# A minibinder against a Nonomuraea anti-anti-sigma factor

The binder covers a surface where an exposed β-strand of the target runs beside an α-helix. The target is an anti-anti-sigma factor from Nonomuraea, and the binder is a 91-residue miniprotein. All structures and effects on binding described here come from a predictive model and are not measurements.

Target sequence: MTDNEHSGQTESPPDAPLQPADSPSDDFSVRVRIRGDVLLIELKGLLAGPSVDMLQMYVVSTLATHVSPKVIMDIDGVTLMDEAGLGVLRTATYRAREAGGRLVIAGGHRLLDADVNGLERAATISDAFSGLNASGGTASS

Starting binder sequence: MSRRERRRRLLLMALIAVAIYMQRRQKKELEKEPKIPYLQANIAELEAAIDALETDEDFSVEFRLMPRPPTPEEIEEEIRRAERLMERARR

Modelled complex:
């Protein structure tokens, strides 16, 4: 008779369908693409804590060296965003306009309420491209 | 050189500069607190982006927040590679 204290490996945990908020900072990434004269910035993962600090430094540095930037920031890959993350998006929007350009936030319907202020938004990257190309310069009447 | 080419070159130089700055800051922080996560640029994609400048092609570069800190030797090597890329991009 064997005293099976438990054969260990007794359960293959089905890994709960609940999605606890664990180690999301390990997944954050930023991809920068150039498409014509548009800078496309794609975010993935958790925009909170250390990822916010890094994004802020990256955005401020890049926008400060760019004249009349046309930027699309796609946040559909962001899984969660805190108030500091929203603050960086607002700052980036303002700094792009201050430099004579524009920054359009694409996606993020589940992260942002419809009445959020301080951002320029489009539903998709395609809509953002269309908006950047259609609105032309401020000098046109 | 066209205005489009100049804009793309300046952007790439800014991306490389951010990569160098973040690696130098990370190296300094790791000497104090070894568990600080850091944002790492994909150096191979930066190299390809320089080639794309020469052929006027679009490029793409990823920056990832790394879950495990690199060794000081790995950081130093990345800094040297990025500094060589900056020299190429400045011409």
């Amino acid at each position: 008779m064997t005293d099976n204290e438990h054969s260990g490996q007794t359960e293959s945990p089905p890994d709960a369908p609940l999605q606890p908020a664990d180690s999301p900072s390990d997944d954050f990434s930023v991809r920068v693409r150039i498409r014509g004269d548009v800078l496309l910035i794609e975010l993935k993962g958790l925009l909170a804590g250390p990822s916010v600090d890094m994004l802020q430094m990256y955005v401020v540095s890049t926008l400060a060296t760019h004249v009349s930037p046309k930027v699309i920031m796609d946040i559909d890959g962001v899984t969660l965003m805190d108030e500091a993350g929203l603050g960086v998006l607002r700052t980036a929007t303002y700094r792009a306009r201050e430099a004579g350009g524009r920054l359009v936030i694409a996606g993020g319907h589940r992260l942002l309420d419809a009445d959020v202020n301080g951002l320029e938004r489009a539903a998709t990257i395609s809509d953002a491209f269309s908006g950047l190309n259609a609105s032309g310069g401020t000098a046109s009447s | 050189m066209s205005r489009r080419e100049r804009r793309r070159r300046l952007l790439l130089m800014a991306l490389i500069a951010v990569a160098i700055y973040m690696q130098r800051r990370q190296k300094k922080e790791l000497e104090k607190e070894p568990k600080i996560p850091y944002l790492q640029a994909n150096i191979a994609e930066l190299e390809a982006a320089i080639d794309a400048l020469e052929t006027d092609e679009d490029f793409s570069v990823e920056f990832r927040l790394m879950p495990r800190p690199p060794t000081p030797e790995e950081i130093e090597e990345e800094i040297r590679r990025a500094e060589r890329l900056m020299e190429r991009a400045r011409r």

In the starting model, the binder's second strand pairs with the target's strand, and the pairing extends from target F28 to I34. The binder's first helix lies across target V32 and I34 and the helical residues M54, M57 and Y58. Each round makes substitutions in the parent sequence, meaning the best design so far, and is judged against it.

## The first helix and the neighbouring strand

Round 1 introduces R7Q and L65T. In the binder's first helix, R7 hydrogen-bonds to the backbone of target S68. On the strand, L65 pairs with the backbone of target F28 and packs against F28 and S51. Looking at these substitutions, the predicted binding verdict is favorable, and the variant becomes the parent sequence.

Q7 now rests on target H66, while T65 keeps the pairing and adds a hydrogen bond to the F28 backbone. Threonine favors strands and offers a hydroxyl, which may secure this end of the sheet, although the effects of the two changes cannot be separated.

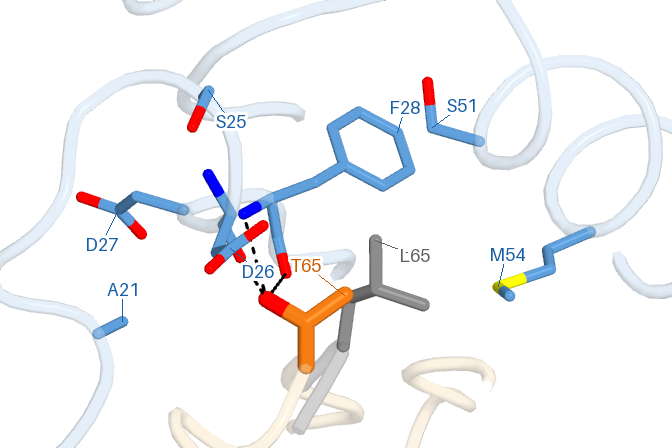
L65T near target F28 and S51, with the old side chain in gray, the new one in orange and target residues in blue. Throughout, dashed lines are the polar contacts of just the one model drawn; the text goes by what most predictions agree on, which may be fewer bonds.

Round 2 makes Q7E and V61A. Binder Q7 touches target H66, and V61 pairs with the backbone of target V32. Following these changes, predicted binding is sharply reduced. The model finds no reliable placement for the binder. Alanine favors strands less than valine and may loosen the pairing, but the new charge at position 7 could also contribute.

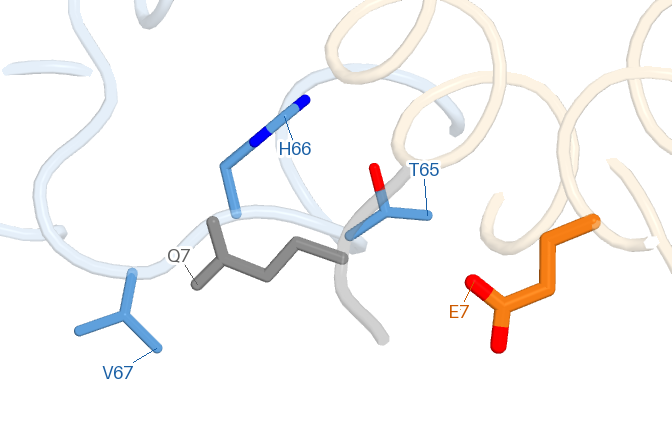
Q7E near target T65, H66 and V67, with the variant laid onto the parent's pose.

Round 3 combines L10M with F59W. Binder L10 lies against target T65, while F59, in the loop before the strand, both pairs with and packs on target I34. With these substitutions, the binder is expected to grip the target far worse. No dependable complex emerges. Both residues stay hydrophobic, so shape may be at fault, perhaps because the larger indole fits poorly beside I34.

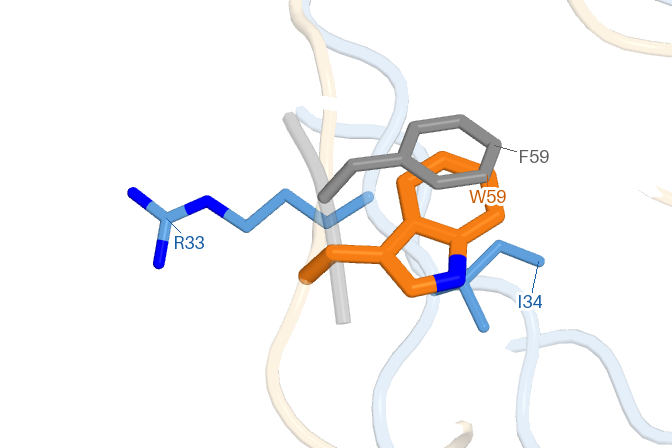
F59W beside target R33 and I34, superposed on the parent's pose.

In round 4, L15F alters a helix residue that contacts target V32 and Y58, and F59E replaces the ring against target I34. The resulting design is predicted to be a much looser binder than the parent sequence.

F15 keeps the same partners, but E59 has no stable contact. Binder L10 and D58 also leave target T65 and I34, respectively, and the salt bridge from binder E45 to target R31 disappears. Placing a carboxylate beside a hydrophobic residue is the likelier cause.

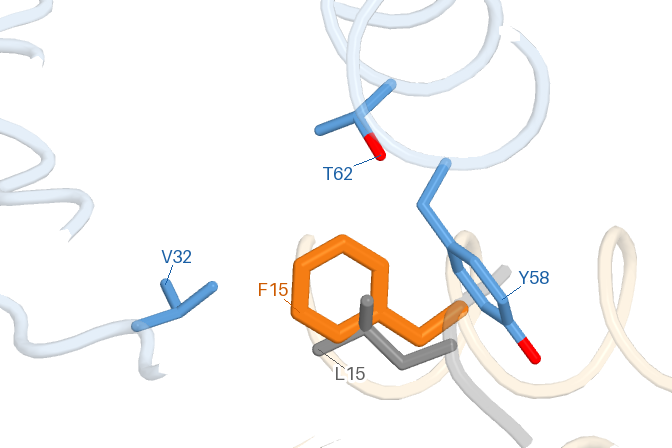
L15F among target V32, Y58 and T62.

Round 5 makes L10Q and Y21H, at helix positions that lean on target T65 and M57, respectively. Taken together, the substitutions appear in the model to disfavor binding strongly. The binder's position becomes uncertain. Both replacements are more polar and may cover the target less well, particularly the nonpolar side chain of M57.

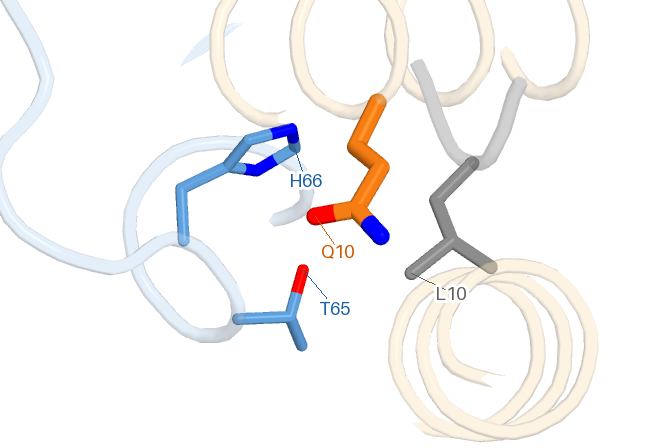
L10Q near target T65 and H66.

## The paired strands and target R31

Round 6 tests F59Y and E62D. Binder F59 sits against target I34, and E62 lies over target S29 and R31, forming a salt bridge with the arginine. The computed verdict on this pair is strongly unfavorable. Although both changes are conservative, no convincing pose remains. Aspartate may be too short to reach R31 well, or the tyrosine hydroxyl may be poorly accommodated.

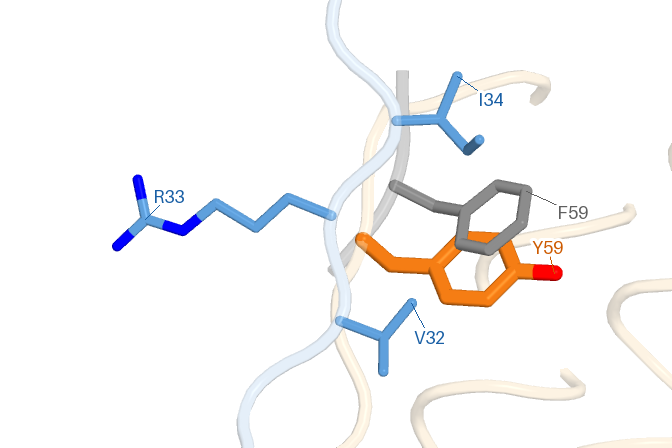
F59Y beside target V32, R33 and I34, overlaid on the parent's pose.

Round 7 introduces E45Q, in the binder's second helix, and E62Q. Each glutamate forms a salt bridge with target R31. After these substitutions, modelled binding falls steeply, and the binder cannot be placed with confidence. Glutamine keeps the approximate size of glutamate while removing its charge, which suggests that negative charge around R31 matters. Whether one glutamate would suffice remains open.

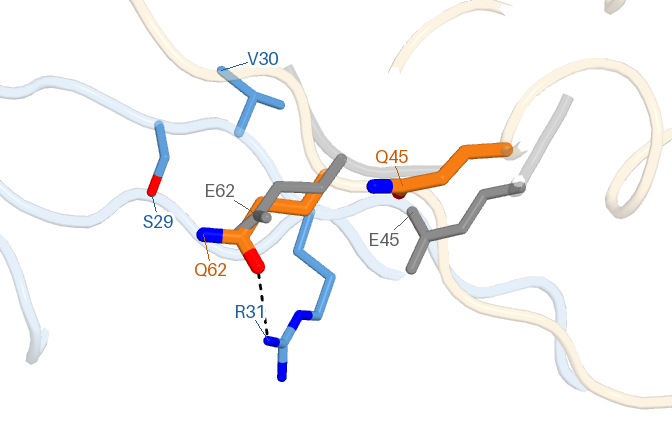
E62Q and E45Q, with target S29, V30 and R31.

Round 8 applies E62Y and T65F to the strand, where E62 engages target R31 and T65 hydrogen-bonds to the backbone of target F28. This binder is predicted to hold the target far less well, and it has no well-defined pose. The rings remove both a charge and the threonine hydroxyl, and their bulk probably cannot replace those polar interactions.

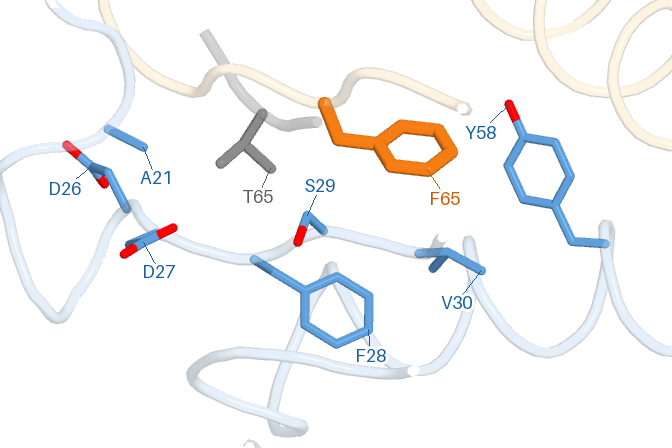
T65F near target D27, F28 and S29, laid onto the parent's pose.

Round 9 evaluates L11N and R64F. Binder L11 nestles against target I34 and T62, and R64 rests on target S29. The product is expected to bind much more loosely than the parent sequence. Its docking is unresolved. A short, polar asparagine seems ill-suited to the largely nonpolar site of L11, though the ring at position 64 may share the blame.

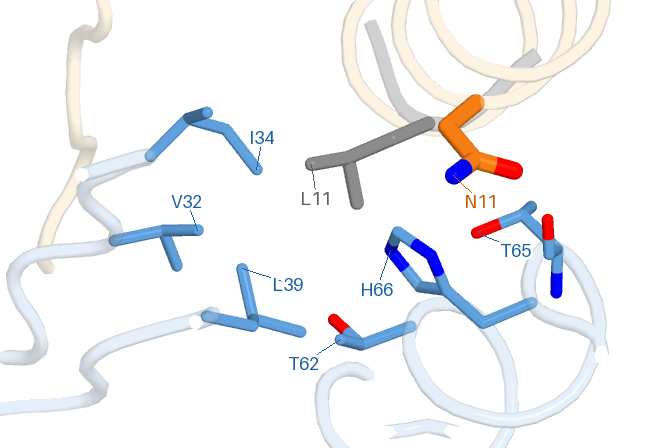
L11N near target I34, L39, T62 and H66, superposed on the parent's pose.

Round 10 makes F63P and R64E. Binder F63 pairs with the backbone of target V30 and contacts Y58, while R64 touches target S29. Together they appear, by prediction, to work heavily against binding, and no trustworthy complex forms. Proline lacks the amide hydrogen used in strand pairing and probably distorts the sheet, obscuring any effect of the charge reversal.

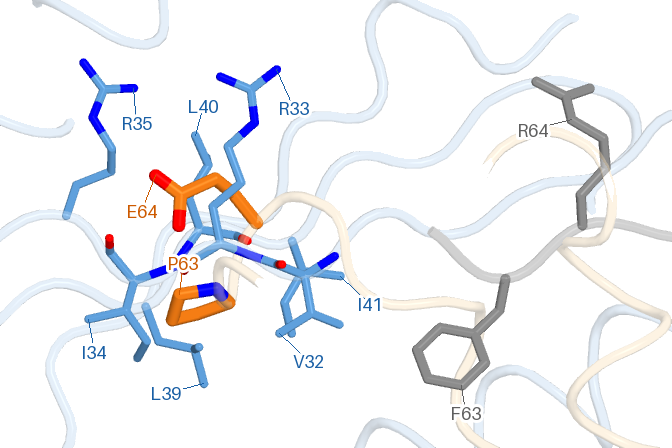
F63P and R64E, overlaid on the parent's pose, with target V32 to R35 and L39 to I41.

## The surface around target I34 and H66

Round 11 pairs R8G with E45M. Binder R8 lies against target I34, and E45 is salt-bridged to target R31. For these substitutions, the predicted verdict is decidedly unfavorable. The model settles on no clear arrangement. Glycine tends to destabilize helices and methionine cannot form the salt bridge, so either could be responsible.

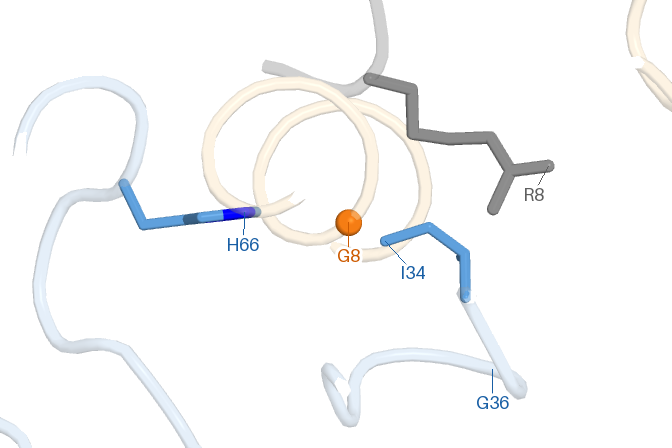
R8G near target I34, G36 and H66, laid onto the parent's pose.

Round 12 makes Q7R and L11F, where Q7 contacts target H66 and L11 contacts target I34 and T62. Following this pair, predicted binding is essentially unaltered, and the parent sequence is retained.

R7 only grazes target H66 and V67, whereas F11 keeps the leucine's partners and reaches V32, L39 and H66. Further along the helix, binder L10, L15 and V18 lose contact with target T65, Y58 and M57, respectively. The site seems to accept a larger hydrophobic group, with the local gain perhaps offset by these losses.

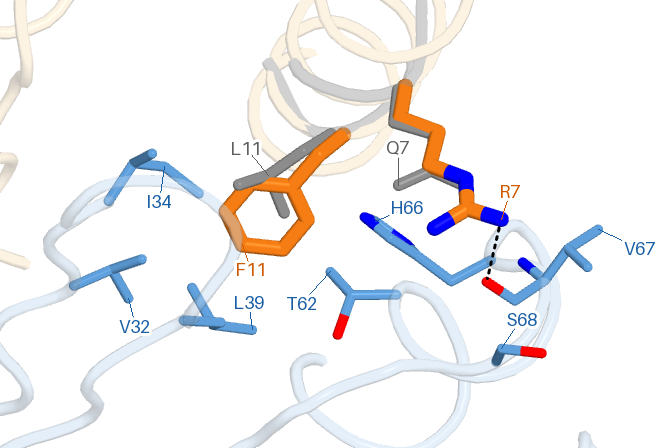
L11F and Q7R near target V32, I34, L39, T62 and H66, with the old binder laid onto the new pose.

Round 13 introduces L11K, at the contact with target I34 and T62, and T65R, at the hydrogen bonds to target F28. With both in place, the binder's modelled grip is far worse, and its placement is unreliable. Lysine would bring charge into a nonpolar site, while arginine lacks threonine's short reach to the neighbouring backbone.

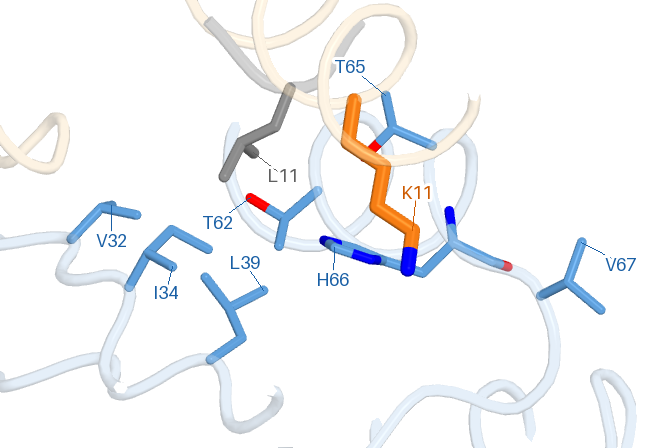
L11K near target I34, L39 and T62, superposed on the parent's pose.

Round 14 evaluates L11Y and S60I. Binder L11 again starts against target I34 and T62, while S60 hydrogen-bonds to target R31 and touches R33. The outcome is a much looser predicted binder, with no credible pose. Since phenylalanine was tolerated at position 11 in round 12, a ring alone is an unlikely explanation. Burial of the tyrosine hydroxyl or loss of the serine hydrogen bond is more plausible.

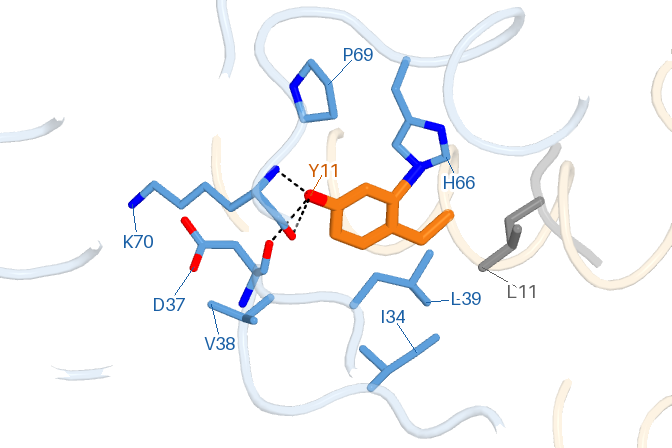
L11Y with target I34, L39 and H66.

## The strand facing target F28 and V30

Round 15 combines Q7R with F63W. Binder Q7 rests on target H66, and F63 pairs with target V30 while its ring meets Y58. Taken as a pair, the substitutions are computed to favor binding, and both pass into the new parent sequence.

R7 stays on H66. W63 preserves the pairing and now packs against target V30 and M54. Binder A14 gains contact with target Y58, L11 forms a backbone hydrogen bond with that tyrosine, and binder L39 reaches target P50. Binder R8 and L10 lose their packing on target I34 and T65. The indole may fill the space between the target's strand and helix more fully, although it is not tested alone.

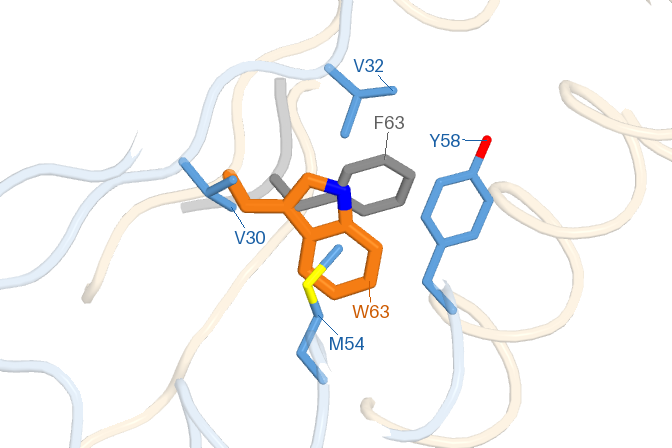
F63W among target V30, V32, M54 and Y58.

Round 16 makes L10A and W63F. Binder L10 now only brushes target H66, while W63 lies against target V30 and M54. The predicted binding verdict here is markedly unfavorable.

The pose shifts, A10 has no lasting contact, and F63 keeps its pairing and M54 but no longer packs on V30. Binder D58 gains a salt bridge to target R35, but binder R7, L11 and M22 lose their links to target H66, Y58 and M54, respectively. The smaller ring may seat the binder less well, and the shortened position 10 may add to this.

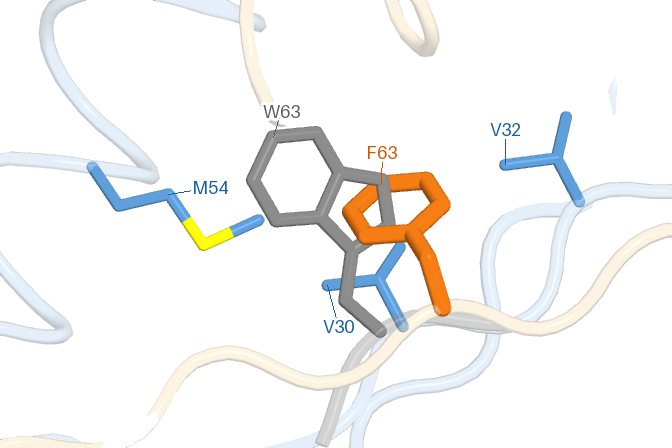
W63F beside target V30, V32 and M54.

Round 17 pairs W63F, again at the contact with target V30 and M54, with M66E, at a binder loop residue that has no persistent target contact. After these changes, expected binding is greatly reduced.

E66 likewise stays clear, and F63 packs on target V32 and Y58. Binder M22, R25 and Y38 gain contacts along the target's helix, but L11 and A14 lose their interactions with target Y58, and L11 leaves target T62. Both variants that restore phenylalanine fare badly, which supports a role for tryptophan without excluding harm from the accompanying substitutions.

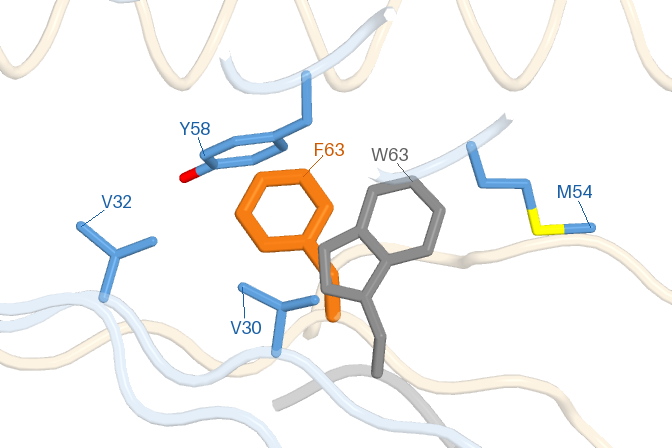
W63F with target V30, V32, M54 and Y58.

Round 18 introduces K35R and T65L. Binder K35 is a loop residue with no regular target contact, whereas T65 hydrogen-bonds to the backbone of target F28. With this pair, the binder is predicted to grip far worse, and the model cannot place it securely. Because K35R is conservative and makes its change outside the contacts, losing the threonine is the likelier cause, consistent with round 1.

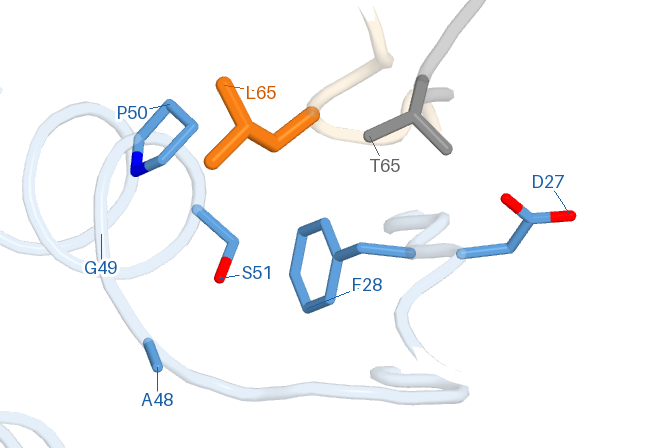
T65L near target D27, F28, P50 and S51, overlaid on the parent's pose.

## What the target asks of a binder

The best design is that of round 15. Position 7 has returned to arginine, so it differs from the start only by F63W and L65T. Its predicted binding is far better than that of the starting design, and its interface is modelled with confidence.

Final binder sequence: MSRRERRRRLLLMALIAVAIYMQRRQKKELEKEPKIPYLQANIAELEAAIDALETDEDFSVEWRTMPRPPTPEEIEEEIRRAERLMERARR

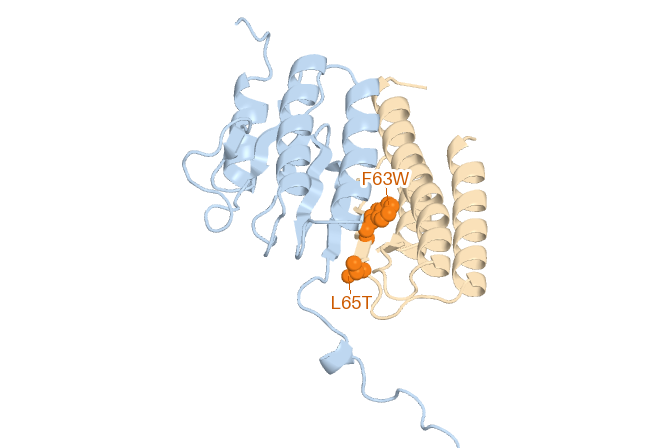
The final complex, with the target in pale blue, the binder in pale orange and the side chains that differ from the start as orange spheres.

The predictions favor a binder that extends the target's sheet, with binder positions 59, 61, 63 and 65 pairing with target I34, V32, V30 and F28. The preferred side chains are phenylalanine at 59, strand-forming valine at 61, tryptophan at 63 against target V30 and M54, and threonine at 65 for its additional hydrogen bond. Around target R31, they favor glutamates at binder positions 45 and 62 and a hydrogen-bonding serine at 60.

On the binder's helix, they favor leucine or phenylalanine at 11, facing target I34 and T62. The best design also keeps the largely nonpolar face of A14, L15, V18, Y21 and M22, which together cover target M54, M57 and Y58.

The features to avoid are polar or charged groups at 11 and 59, loss of negative charge near target R31, proline within the strand, and bulky replacements for binder T65. Since every round changes two residues, these preferences for individual positions remain inferences from the predictions.